Supplementary Note: Sequence changes in a nanobody directed at an Arm DNA-binding domain from Pedobacter

The target site set a mixed chemical problem: acidic side chains on a helix, basic ones close by, and a greasy, aromatic surface formed by helices and loops. A binder had to pair the charges while covering the nonpolar area. The target was an Arm DNA-binding domain-containing protein from Pedobacter, and the binder was a nanobody. Every structure and every verdict on binding given here was computed, and none was measured.

Target sequence: MKKHCKLSILFWLWKAKAAKDGKAPIYARLTIDNENVEMSTGRKVLPEFWDNNSKTVKEKGVEGKKTNSHLRDMTVDSERLYTVLQSRYDQIDPGLLKMLYKNPFDQKLKLQWKKKFYPR

Starting nanobody sequence: QVQLQESGGGLVQAGGSLRLTCALSERAGLVVSMGWFRQPPGKEREFVASLRVVMERTHYTDSVKGRFTISRDNAENTLYLQMNSLKTEDTAVYYCAALVLEPGKRYVLYAYWGQGTQVTVSS

In silico complex, binder last:
Amino acid sequence: MKKHCKLSILFWLWKAKAAKDGKAPIYARLTIDNENVEMSTGRKVLPEFWDNNSKTVKEKGVEGKKTNSHLRDMTVDSERLYTVLQSRYDQIDPGLLKMLYKNPFDQKLKLQWKKKFYPR
Amino acid sequence: QVQLQESGGGLVQAGGSLRLTCALSERAGLVVSMGWFRQPPGKEREFVASLRVVMERTHYTDSVKGRFTISRDNAENTLYLQMNSLKTEDTAVYYCAALVLEPGKRYVLYAYWGQGTQVTVSS
């Protein structure tokens, strides 16, 4: 089996979940092969400042710059993680990628957890 | 199997510094994350700092931000916790932990823990 399936990362604005201040959350969709998973970016933006063509925030203020930097970091981090996983494992599903991208020590995952301590 | 051994604990006056070291044994799986946890006297174990290894991202609990620094020596498989400006509330047993993705038909994620090293900060 070839290890050449590409990771696709799509940012999108979930307008239906807009908060009281009118800002809607930005989500990331991770796709590998024909499977996908979505995760929150933790960022929100007013819909009029979301550029759906470039998938970026077009507001120039500090918050817009922070949001765009965060989205770039998510892309770089996810691609780096995927590359490392591909070098060691034959198949990677996007659910695993999402799990490992987030803080693993605070995971609420279905994967098996084992703890070991050295004997005293 | 991953084995973890902490060192560098001890008695120090408030305002002082300590550097904790955690040595990891060789292993076949992928170390995804490493971290430091602590258990203060009479309290439950709590998160201190973590390093997401592949992404090279750090995270700290609020009470240690700006005072503690987590770092890793890739060549030596060693995790560090530099603790500066120590306070009496930092007194605890400090544990090193590693989260390892083991190979197999189904990916299995294991958390491995050291035995702990005592840090005591006197006023």
């Amino acid at each position: 089996m070839k290890k050449h399936c590409k990771l696709s990362i799509l940012f999108w604005l979930w307008k239906a979940k807009a908060a009281k201040d009118g800002k809607a959350p930005i989500y990331a969709r991770l796709t590998i092969d024909n499977e996908n998973v979505e995760m929150s970016t933790g960022r929100k933006v007013l819909p009029e400042f979301w550029d759906n063509n470039s998938k970026t925030v077009k507001e120039k203020g500090v918050e817009g710059k922070k949001t765009n930097s965060h989205l770039r970091d998510m892309t770089v981090d996810s691609e780096r993680l995927y590359t490392v996983l591909q070098s060691r494992y034959d198949q990677i599903d996007p659910g695993l990628l999402k799990m490992l991208y987030k803080n693993p020590f605070d995971q609420k995952l279905k994967l098996q957890w084992k703890k070991k301590f050295y004997p005293r | 199997q991953v084995q973890l051994q902490e060192s560098g604990g001890g008695l120090v006056q408030a305002g002082g510094s300590l550097r904790l070291t955690c040595a990891l044994s060789e292993r076949a799986g992928l170390v995804v994350s490493m971290g430091w946890f602590r258990q203060p006297p009479g309290k439950e174990r709590e998160f201190v700092a973590s390093l997401r290894v592949v992404m090279e991202r750090t995270h700290y609990t609020d009470s240690v931000k700006g005072r503690f620094t987590i770092s890793r020596d890739n060549a030596e498989n060693t995790l560090y916790l530099q603790m500066n400006s120590l306070k009496t509330e930092d007194t605890a047993v400090y544990y090193c932990a590693a989260l390892v993705l083991e190979p197999g038909k189904r990916y299995v994620l294991y958390a491995y823990w050291g035995q702990g090293t005592q840090v005591t900060v006197s006023s």

Both chains are numbered sequentially as shown. In the starting model, the binder's Arg57 (CDR2) formed salt bridges with the target's Asp73 and Asp77, and its Met55 lay near the target's Asp77 and Tyr101. The binder's CDR3 leucines and Tyr107 covered nonpolar target residues, including Tyr89, Leu96, Leu100 and Phe105. Each round below was judged against the parent sequence, the best design at that point.

1. Round 1 tested serine 33 to phenylalanine, in CDR1. The mutation is predicted to be neutral, and the parent sequence was kept. Ser33 had touched the target's Phe105; Phe33 reached both Pro104 and Phe105, while the modelled placement of the binder shifted. The larger aromatic side chain found more surface, yet the contacts do not show why this brought no predicted gain.

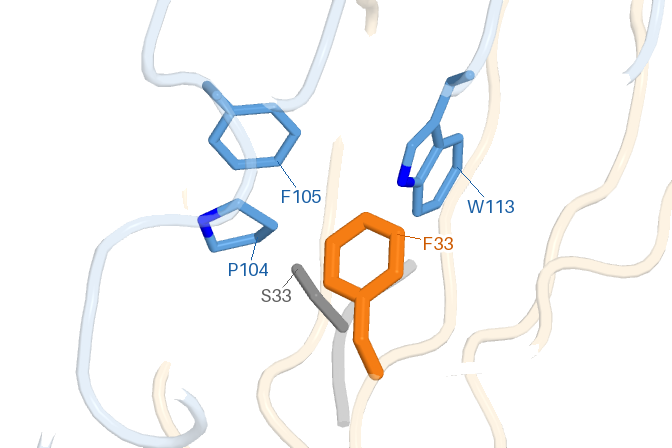
Serine 33 to phenylalanine, with the old side chain in gray, the new one in orange and the target's Pro104, Phe105 and Trp113 in blue. Throughout, dashed lines are the polar contacts of just the one model drawn; the text follows the consensus of the predictions, so the two can differ.

2. Round 2 combined two CDR3 mutations, leucine 99 to proline and tyrosine 107 to phenylalanine. Together they are predicted to be neutral, so the parent sequence stood. Pro99 kept Leu99's contacts with the target's Pro104 and Phe105 and added Trp113. Phe107 still lay against the target's Tyr89 and Leu96 but lost the hydrogen bond that Tyr107 had made to the backbone of Gln91, as expected without a hydroxyl group.

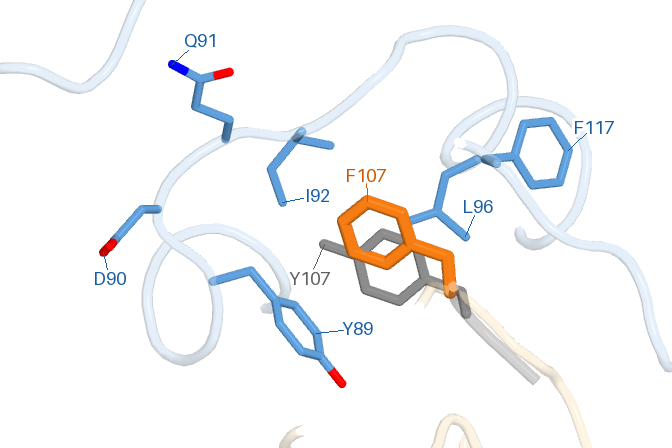
Tyrosine 107 to phenylalanine, shown with the target's Tyr89, Asp90, Gln91, Ile92, Leu96 and Phe117.

3. Round 3 paired glycine 29 to phenylalanine (CDR1) with arginine 52 to lysine (CDR2). The predicted effect was neutral, and neither mutation was carried forward. Residue 29 remained at the margin of the target's Arg88 despite its new bulk. Lys52 preserved Arg52's hydrogen bond to the backbone of the target's Tyr101 and also touched Asn103. Keeping a positively charged side chain at 52 probably explains how little changed there.

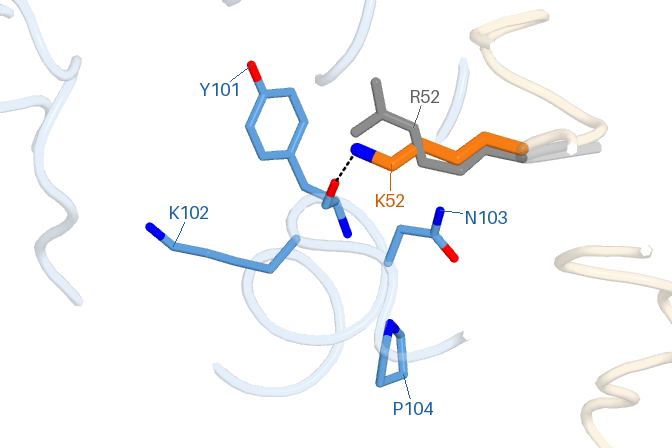
Arginine 52 to lysine, shown with the target's Tyr101, Lys102, Asn103 and Pro104.

4. Round 4 joined serine 33 to histidine (CDR1) with tyrosine 107 to phenylalanine (CDR3). The pair is predicted to be beneficial, and both mutations entered the parent sequence. His33 gave up Ser33's contact with the target's Phe105 but formed a hydrogen bond to the backbone of Leu100. Phe107 lost the bond to the Gln91 backbone, kept Tyr89 and Leu96, and gained Ile92. Since Phe107 had appeared in a neutral pair in round 2, His33 may have mattered more, but neither mutation was isolated.

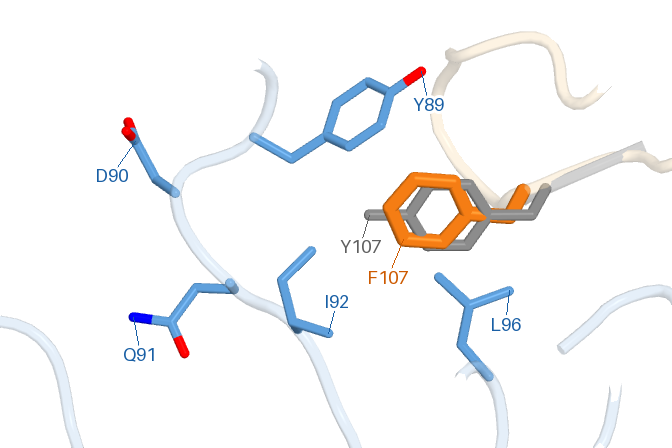
Tyrosine 107 to phenylalanine, shown with the target's Tyr89, Asp90, Gln91, Ile92 and Leu96.

5. Round 5 changed methionine 55 to leucine, in CDR2. Alone, this mutation is predicted to be deleterious, and it was dropped. Leu55 stayed by the target's Asp77 and gained Arg80 and Leu81, but lost Tyr101. Nearby, the binder's Arg57 lost its salt bridge with the target's Asp73, and His33 lost its bond to the Leu100 backbone, which Arg52 now made instead. The missing charge pair is a likely contributor to the predicted loss.

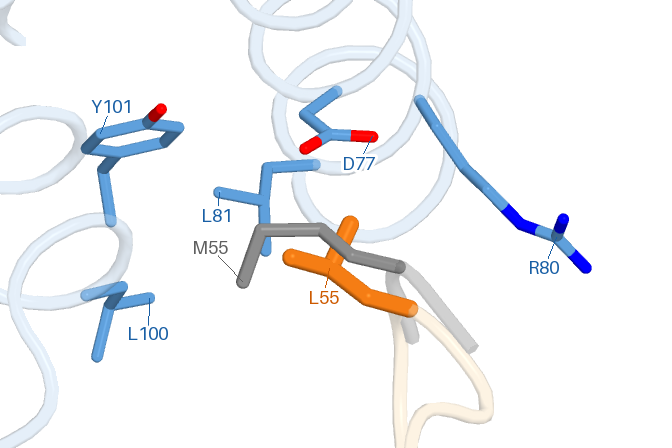
Methionine 55 to leucine, shown with the target's Asp77, Arg80, Leu81, Leu100 and Tyr101.

6. Round 6 brought together arginine 52 to histidine and valine 54 to isoleucine, both in CDR2, and arginine 106 to glycine in CDR3. As a set they are predicted to be beneficial, and all three joined the parent sequence. His52 bonded to the backbone of the target's Leu100, where Arg52 had used that of Tyr101. Ile54 held Leu81 and Val84 but released Arg80. Gly106 had no steady partner, though Arg106 had only skirted the target's Pro119. These modest changes do not explain the gain or single out its source.

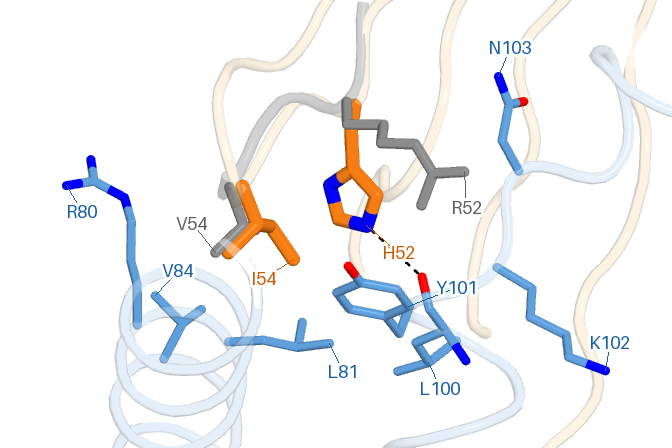
Valine 54 to isoleucine and arginine 52 to histidine, shown with the target's Arg80, Leu81, Val84, Leu100, Tyr101, Lys102 and Asn103.

7. Round 7 introduced glycine 29 to histidine (CDR1), glutamate 56 to leucine (CDR2) and leucine 99 to tyrosine (CDR3). The trio is predicted to be neutral, leaving the parent sequence unchanged. Leu56, having no charge, could not keep Glu56's salt bridge with the target's Arg80. Tyr99 retained Pro104 and Phe105, His29 stayed marginal to Arg88, and the backbone of the binder's Ala28 gained a hydrogen bond to Arg88. Any losses and gains may have offset one another.

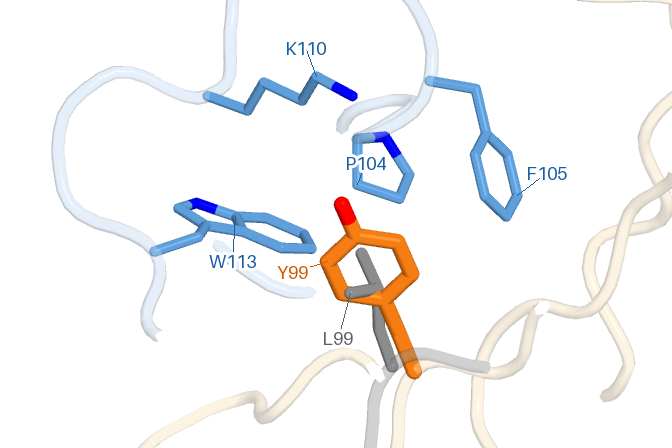
Leucine 99 to tyrosine, shown with the target's Pro104, Phe105, Lys110 and Trp113.

8. Round 8 made two CDR2 mutations, serine 50 to aspartate and arginine 57 to glycine. The combination is predicted to be strongly deleterious and was discarded. Asp50 kept Ser50's contact with the target's Phe105 but lost the hydrogen bond to Asn103. Gly57 had no steady contact, whereas Arg57 had bridged Asp73 and Asp77. Leaving those two acids without their positive partner plausibly did much of the harm, although the effect of Asp50 cannot be separated.

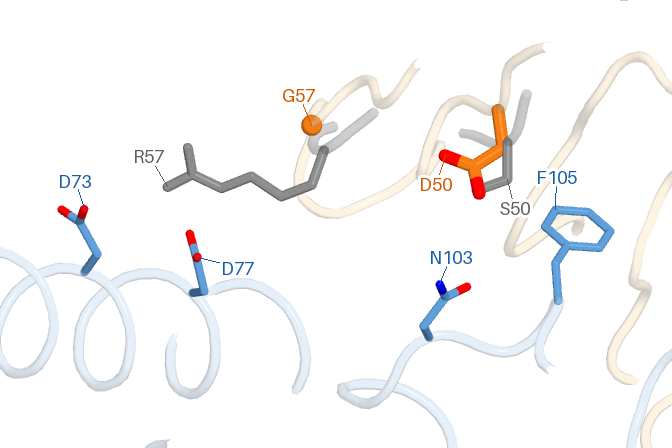
Serine 50 to aspartate and arginine 57 to glycine, shown with the target's Asp73, Asp77, Asn103 and Phe105.

9. Round 9 changed only serine 50 to tyrosine, in CDR2. This mutation is predicted to be beneficial, and Tyr50 entered the parent sequence. It replaced Ser50's hydrogen bond to the target's Asn103 with contact across Asn103, Pro104 and Phe105. The binder's Met55 also gained Leu81, and Leu109 gained Met99, while His33 lost its bond to the Lys102 backbone and its contact with Phe105. The larger aromatic surface of tyrosine is a reasonable explanation for the predicted gain.

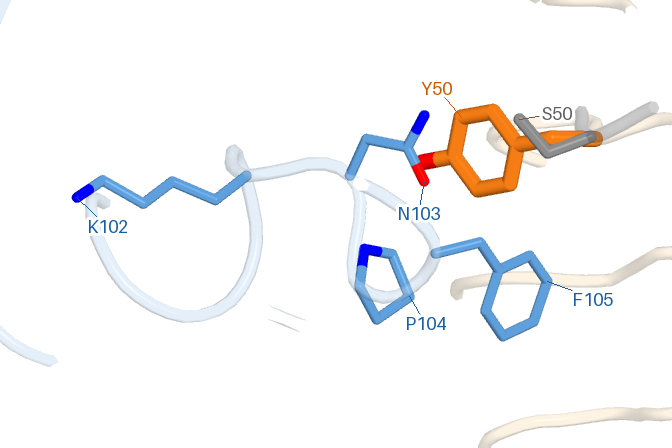
Serine 50 to tyrosine, shown with the target's Lys102, Asn103, Pro104 and Phe105.

10. Round 10 combined glycine 29 to glutamate (CDR1), tyrosine 50 to histidine (CDR2) and leucine 109 to phenylalanine (CDR3). Together they are predicted to be deleterious, and the parent sequence was retained. His50 bonded to the target's Asn103 but lost Pro104. Phe109 kept Met99, Leu100 and Phe117 and added Leu96, while the backbone of Glu29 bonded to Arg88. Elsewhere, the binder's Leu30, Ile54 and Met55 lost contacts with Val84, Arg80 and Leu81, respectively. The smaller ring at 50 may have contributed, but the round cannot assign blame.

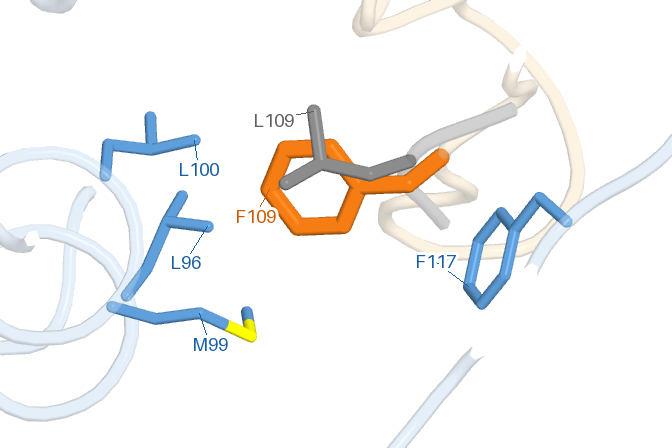
Leucine 109 to phenylalanine, shown with the target's Leu96, Met99, Leu100 and Phe117.

11. Round 11 tested phenylalanine 107 to isoleucine, in CDR3. By itself the mutation is predicted to be neutral, and Phe107 remained in the parent sequence. Phe107 had lain against the target's Tyr89 and Leu96; Ile107 came only marginally near Leu96 and Met99. The binder's Pro103 also let go of Tyr89. That these losses carried no predicted penalty suggests that an aromatic ring at 107 was not essential.

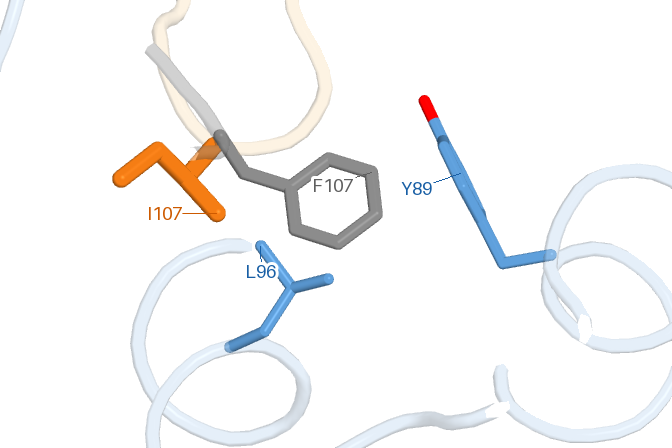
Phenylalanine 107 to isoleucine, shown with the target's Tyr89 and Leu96.

12. Round 12 assembled methionine 34 to phenylalanine (CDR1), methionine 55 to tyrosine (CDR2) and glutamate 102 to tryptophan (CDR3). The set is predicted to be strongly deleterious and was rejected. Tyr55 kept Met55's neighbors, Asp77, Leu81 and Tyr101, and added a hydrogen bond to the Asp77 backbone. Trp102, however, lost Glu102's salt bridge with the target's Arg120, and the binder's Arg57 lost its bridge to Asp73 as the modelled placement shifted. Lost charge pairing may explain part of the result; residue 34 remained peripheral to Phe105.

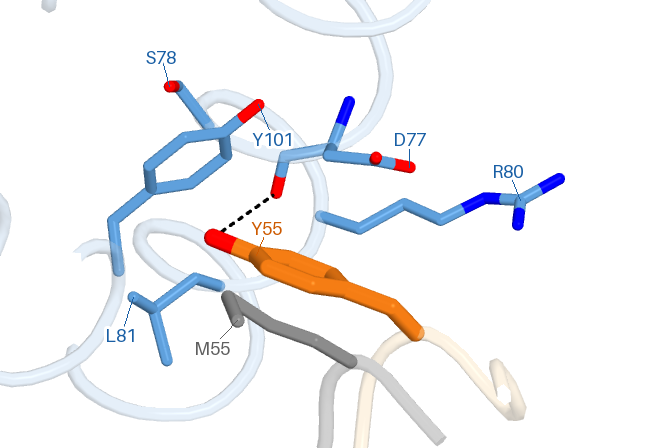
Methionine 55 to tyrosine, shown with the target's Asp77, Ser78, Arg80, Leu81 and Tyr101.

13. Round 13 changed methionine 55 to glutamate, in CDR2. This single mutation is predicted to be strongly deleterious, so Met55 was kept. Glu55 remained beside the target's Asp77 but lost Leu81 and Tyr101. The binder shifted in the model, His52 lost its bond to the Leu100 backbone, and Tyr50 exchanged Pro104 for Asp106. Placing a negative charge next to the acidic Asp77 is the likeliest cause.

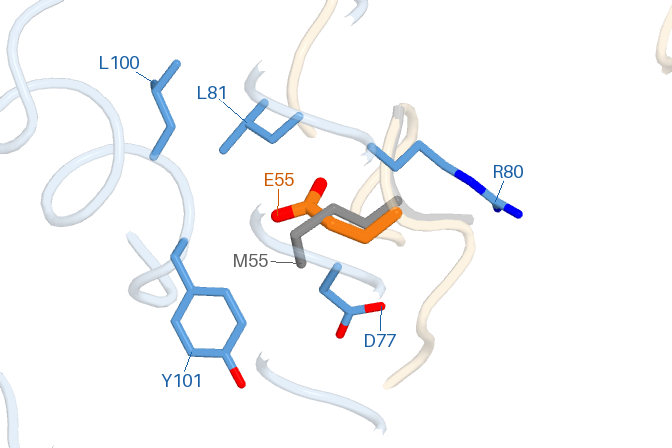
Methionine 55 to glutamate, shown with the target's Asp77, Arg80, Leu81, Leu100 and Tyr101.

14. Round 14 joined alanine 28 to glutamine (CDR1), tyrosine 50 to asparagine (CDR2) and leucine 101 to isoleucine (CDR3). In combination they are predicted to be strongly deleterious, and none was adopted. Asn50 bonded to the target's Asn103 but lost Pro104. Residue 28 lost its backbone hydrogen bond to Arg88, whereas Ile101 kept Leu101's contacts with Tyr89 and Leu100. Asparagine's smaller, polar side chain may have suited the surface near Pro104 less well, though the three effects remain entangled.

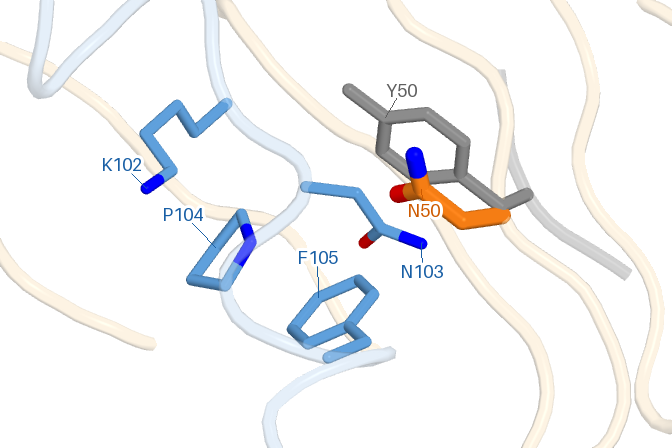
Tyrosine 50 to asparagine, shown with the target's Lys102, Asn103, Pro104 and Phe105.

15. Round 15 tested glycine 35 to alanine (CDR1), leucine 99 to isoleucine and glutamate 102 to tyrosine (both CDR3). The group is predicted to be neutral, and the parent sequence was unaltered. Ala35 gained contact with the target's Phe105. Ile99 kept Pro104 and Trp113, exchanging Phe117 for Phe105. Tyr102 lost the salt bridge with Arg120, and the binder's Trp113 lost contact with the target's Trp113. The similar size and polarity of leucine and isoleucine fit the small change at 99.

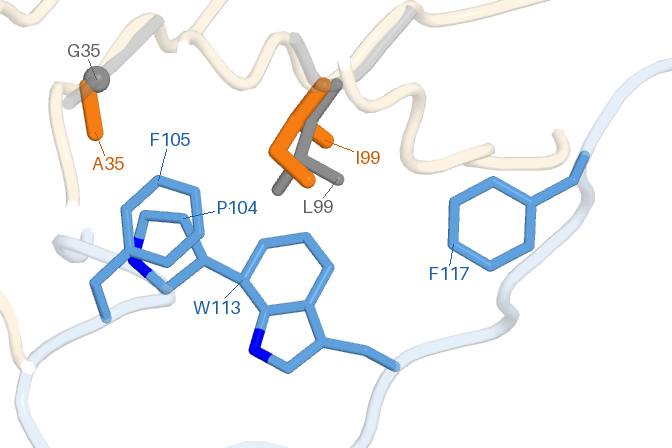
Leucine 99 to isoleucine and glycine 35 to alanine, shown with the target's Pro104, Phe105, Trp113 and Phe117.

16. Round 16 changed phenylalanine 107 to methionine, in CDR3. The mutation is predicted to be neutral, and Phe107 was retained. Met107 touched the same target residues, Tyr89 and Leu96. Both side chains are large and nonpolar, which probably accounts for the similar outcome.

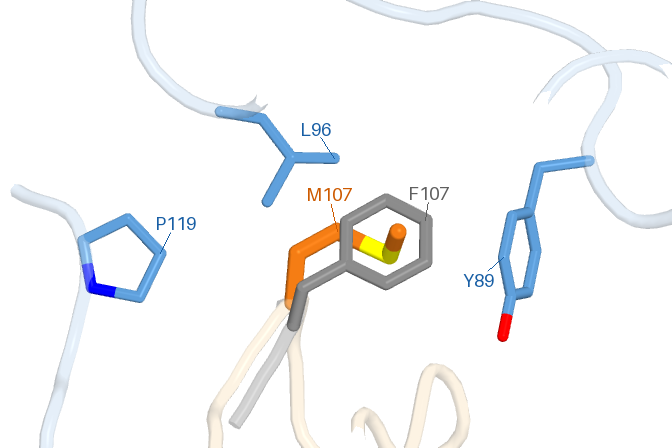
Phenylalanine 107 to methionine, shown with the target's Tyr89, Leu96 and Pro119.

The best design was therefore the parent sequence established in round 9, carrying His33, Tyr50, His52, Ile54, Gly106 and Phe107. It is predicted to bind far better than the starting nanobody, with a confidently modelled interface, but whether it really binds is unknown.

Final nanobody sequence: QVQLQESGGGLVQAGGSLRLTCALSERAGLVVHMGWFRQPPGKEREFVAYLHVIMERTHYTDSVKGRFTISRDNAENTLYLQMNSLKTEDTAVYYCAALVLEPGKGFVLYAYWGQGTQVTVSS

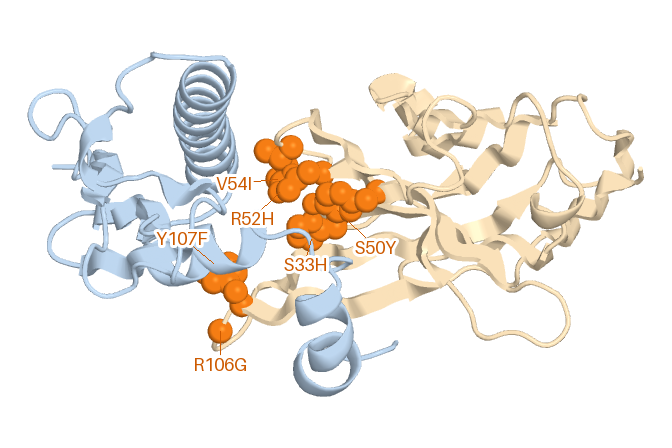
The whole final complex, with the target in pale blue, the binder in pale orange and the side chains that differ from the start as orange spheres.

For this target, the predictions favored a CDR2 that joined charge pairing to nonpolar contact. At 50, they favored tyrosine, which covered Asn103, Pro104 and Phe105; histidine and asparagine fared worse, though only alongside other mutations. At 55, they favored methionine: leucine was worse and glutamate much worse, each tested alone, while tyrosine failed in a set. A negative charge facing Asp77 is best avoided. At 57, arginine should be kept to pair with Asp73 and Asp77, although its removal was tested only together with Asp50.

Histidine at 33 and 52, each bonding to the target's backbone at Leu100, and isoleucine at 54 belonged to favorable combinations, so their separate worth is unproven. In CDR3, nonpolar side chains suited the surface around Tyr89, Leu96, Leu100 and Trp113. Position 107 was tolerant, with phenylalanine, isoleucine and methionine predicted to be equivalent, and position 99 accepted several replacements within neutral sets. The salt bridges from Glu56 to Arg80 and Glu102 to Arg120 looked less critical, since each was lost in a neutral set. The predictions thus favor protecting Tyr50, Met55 and Arg57 first, and exploring 99 and 107 more freely.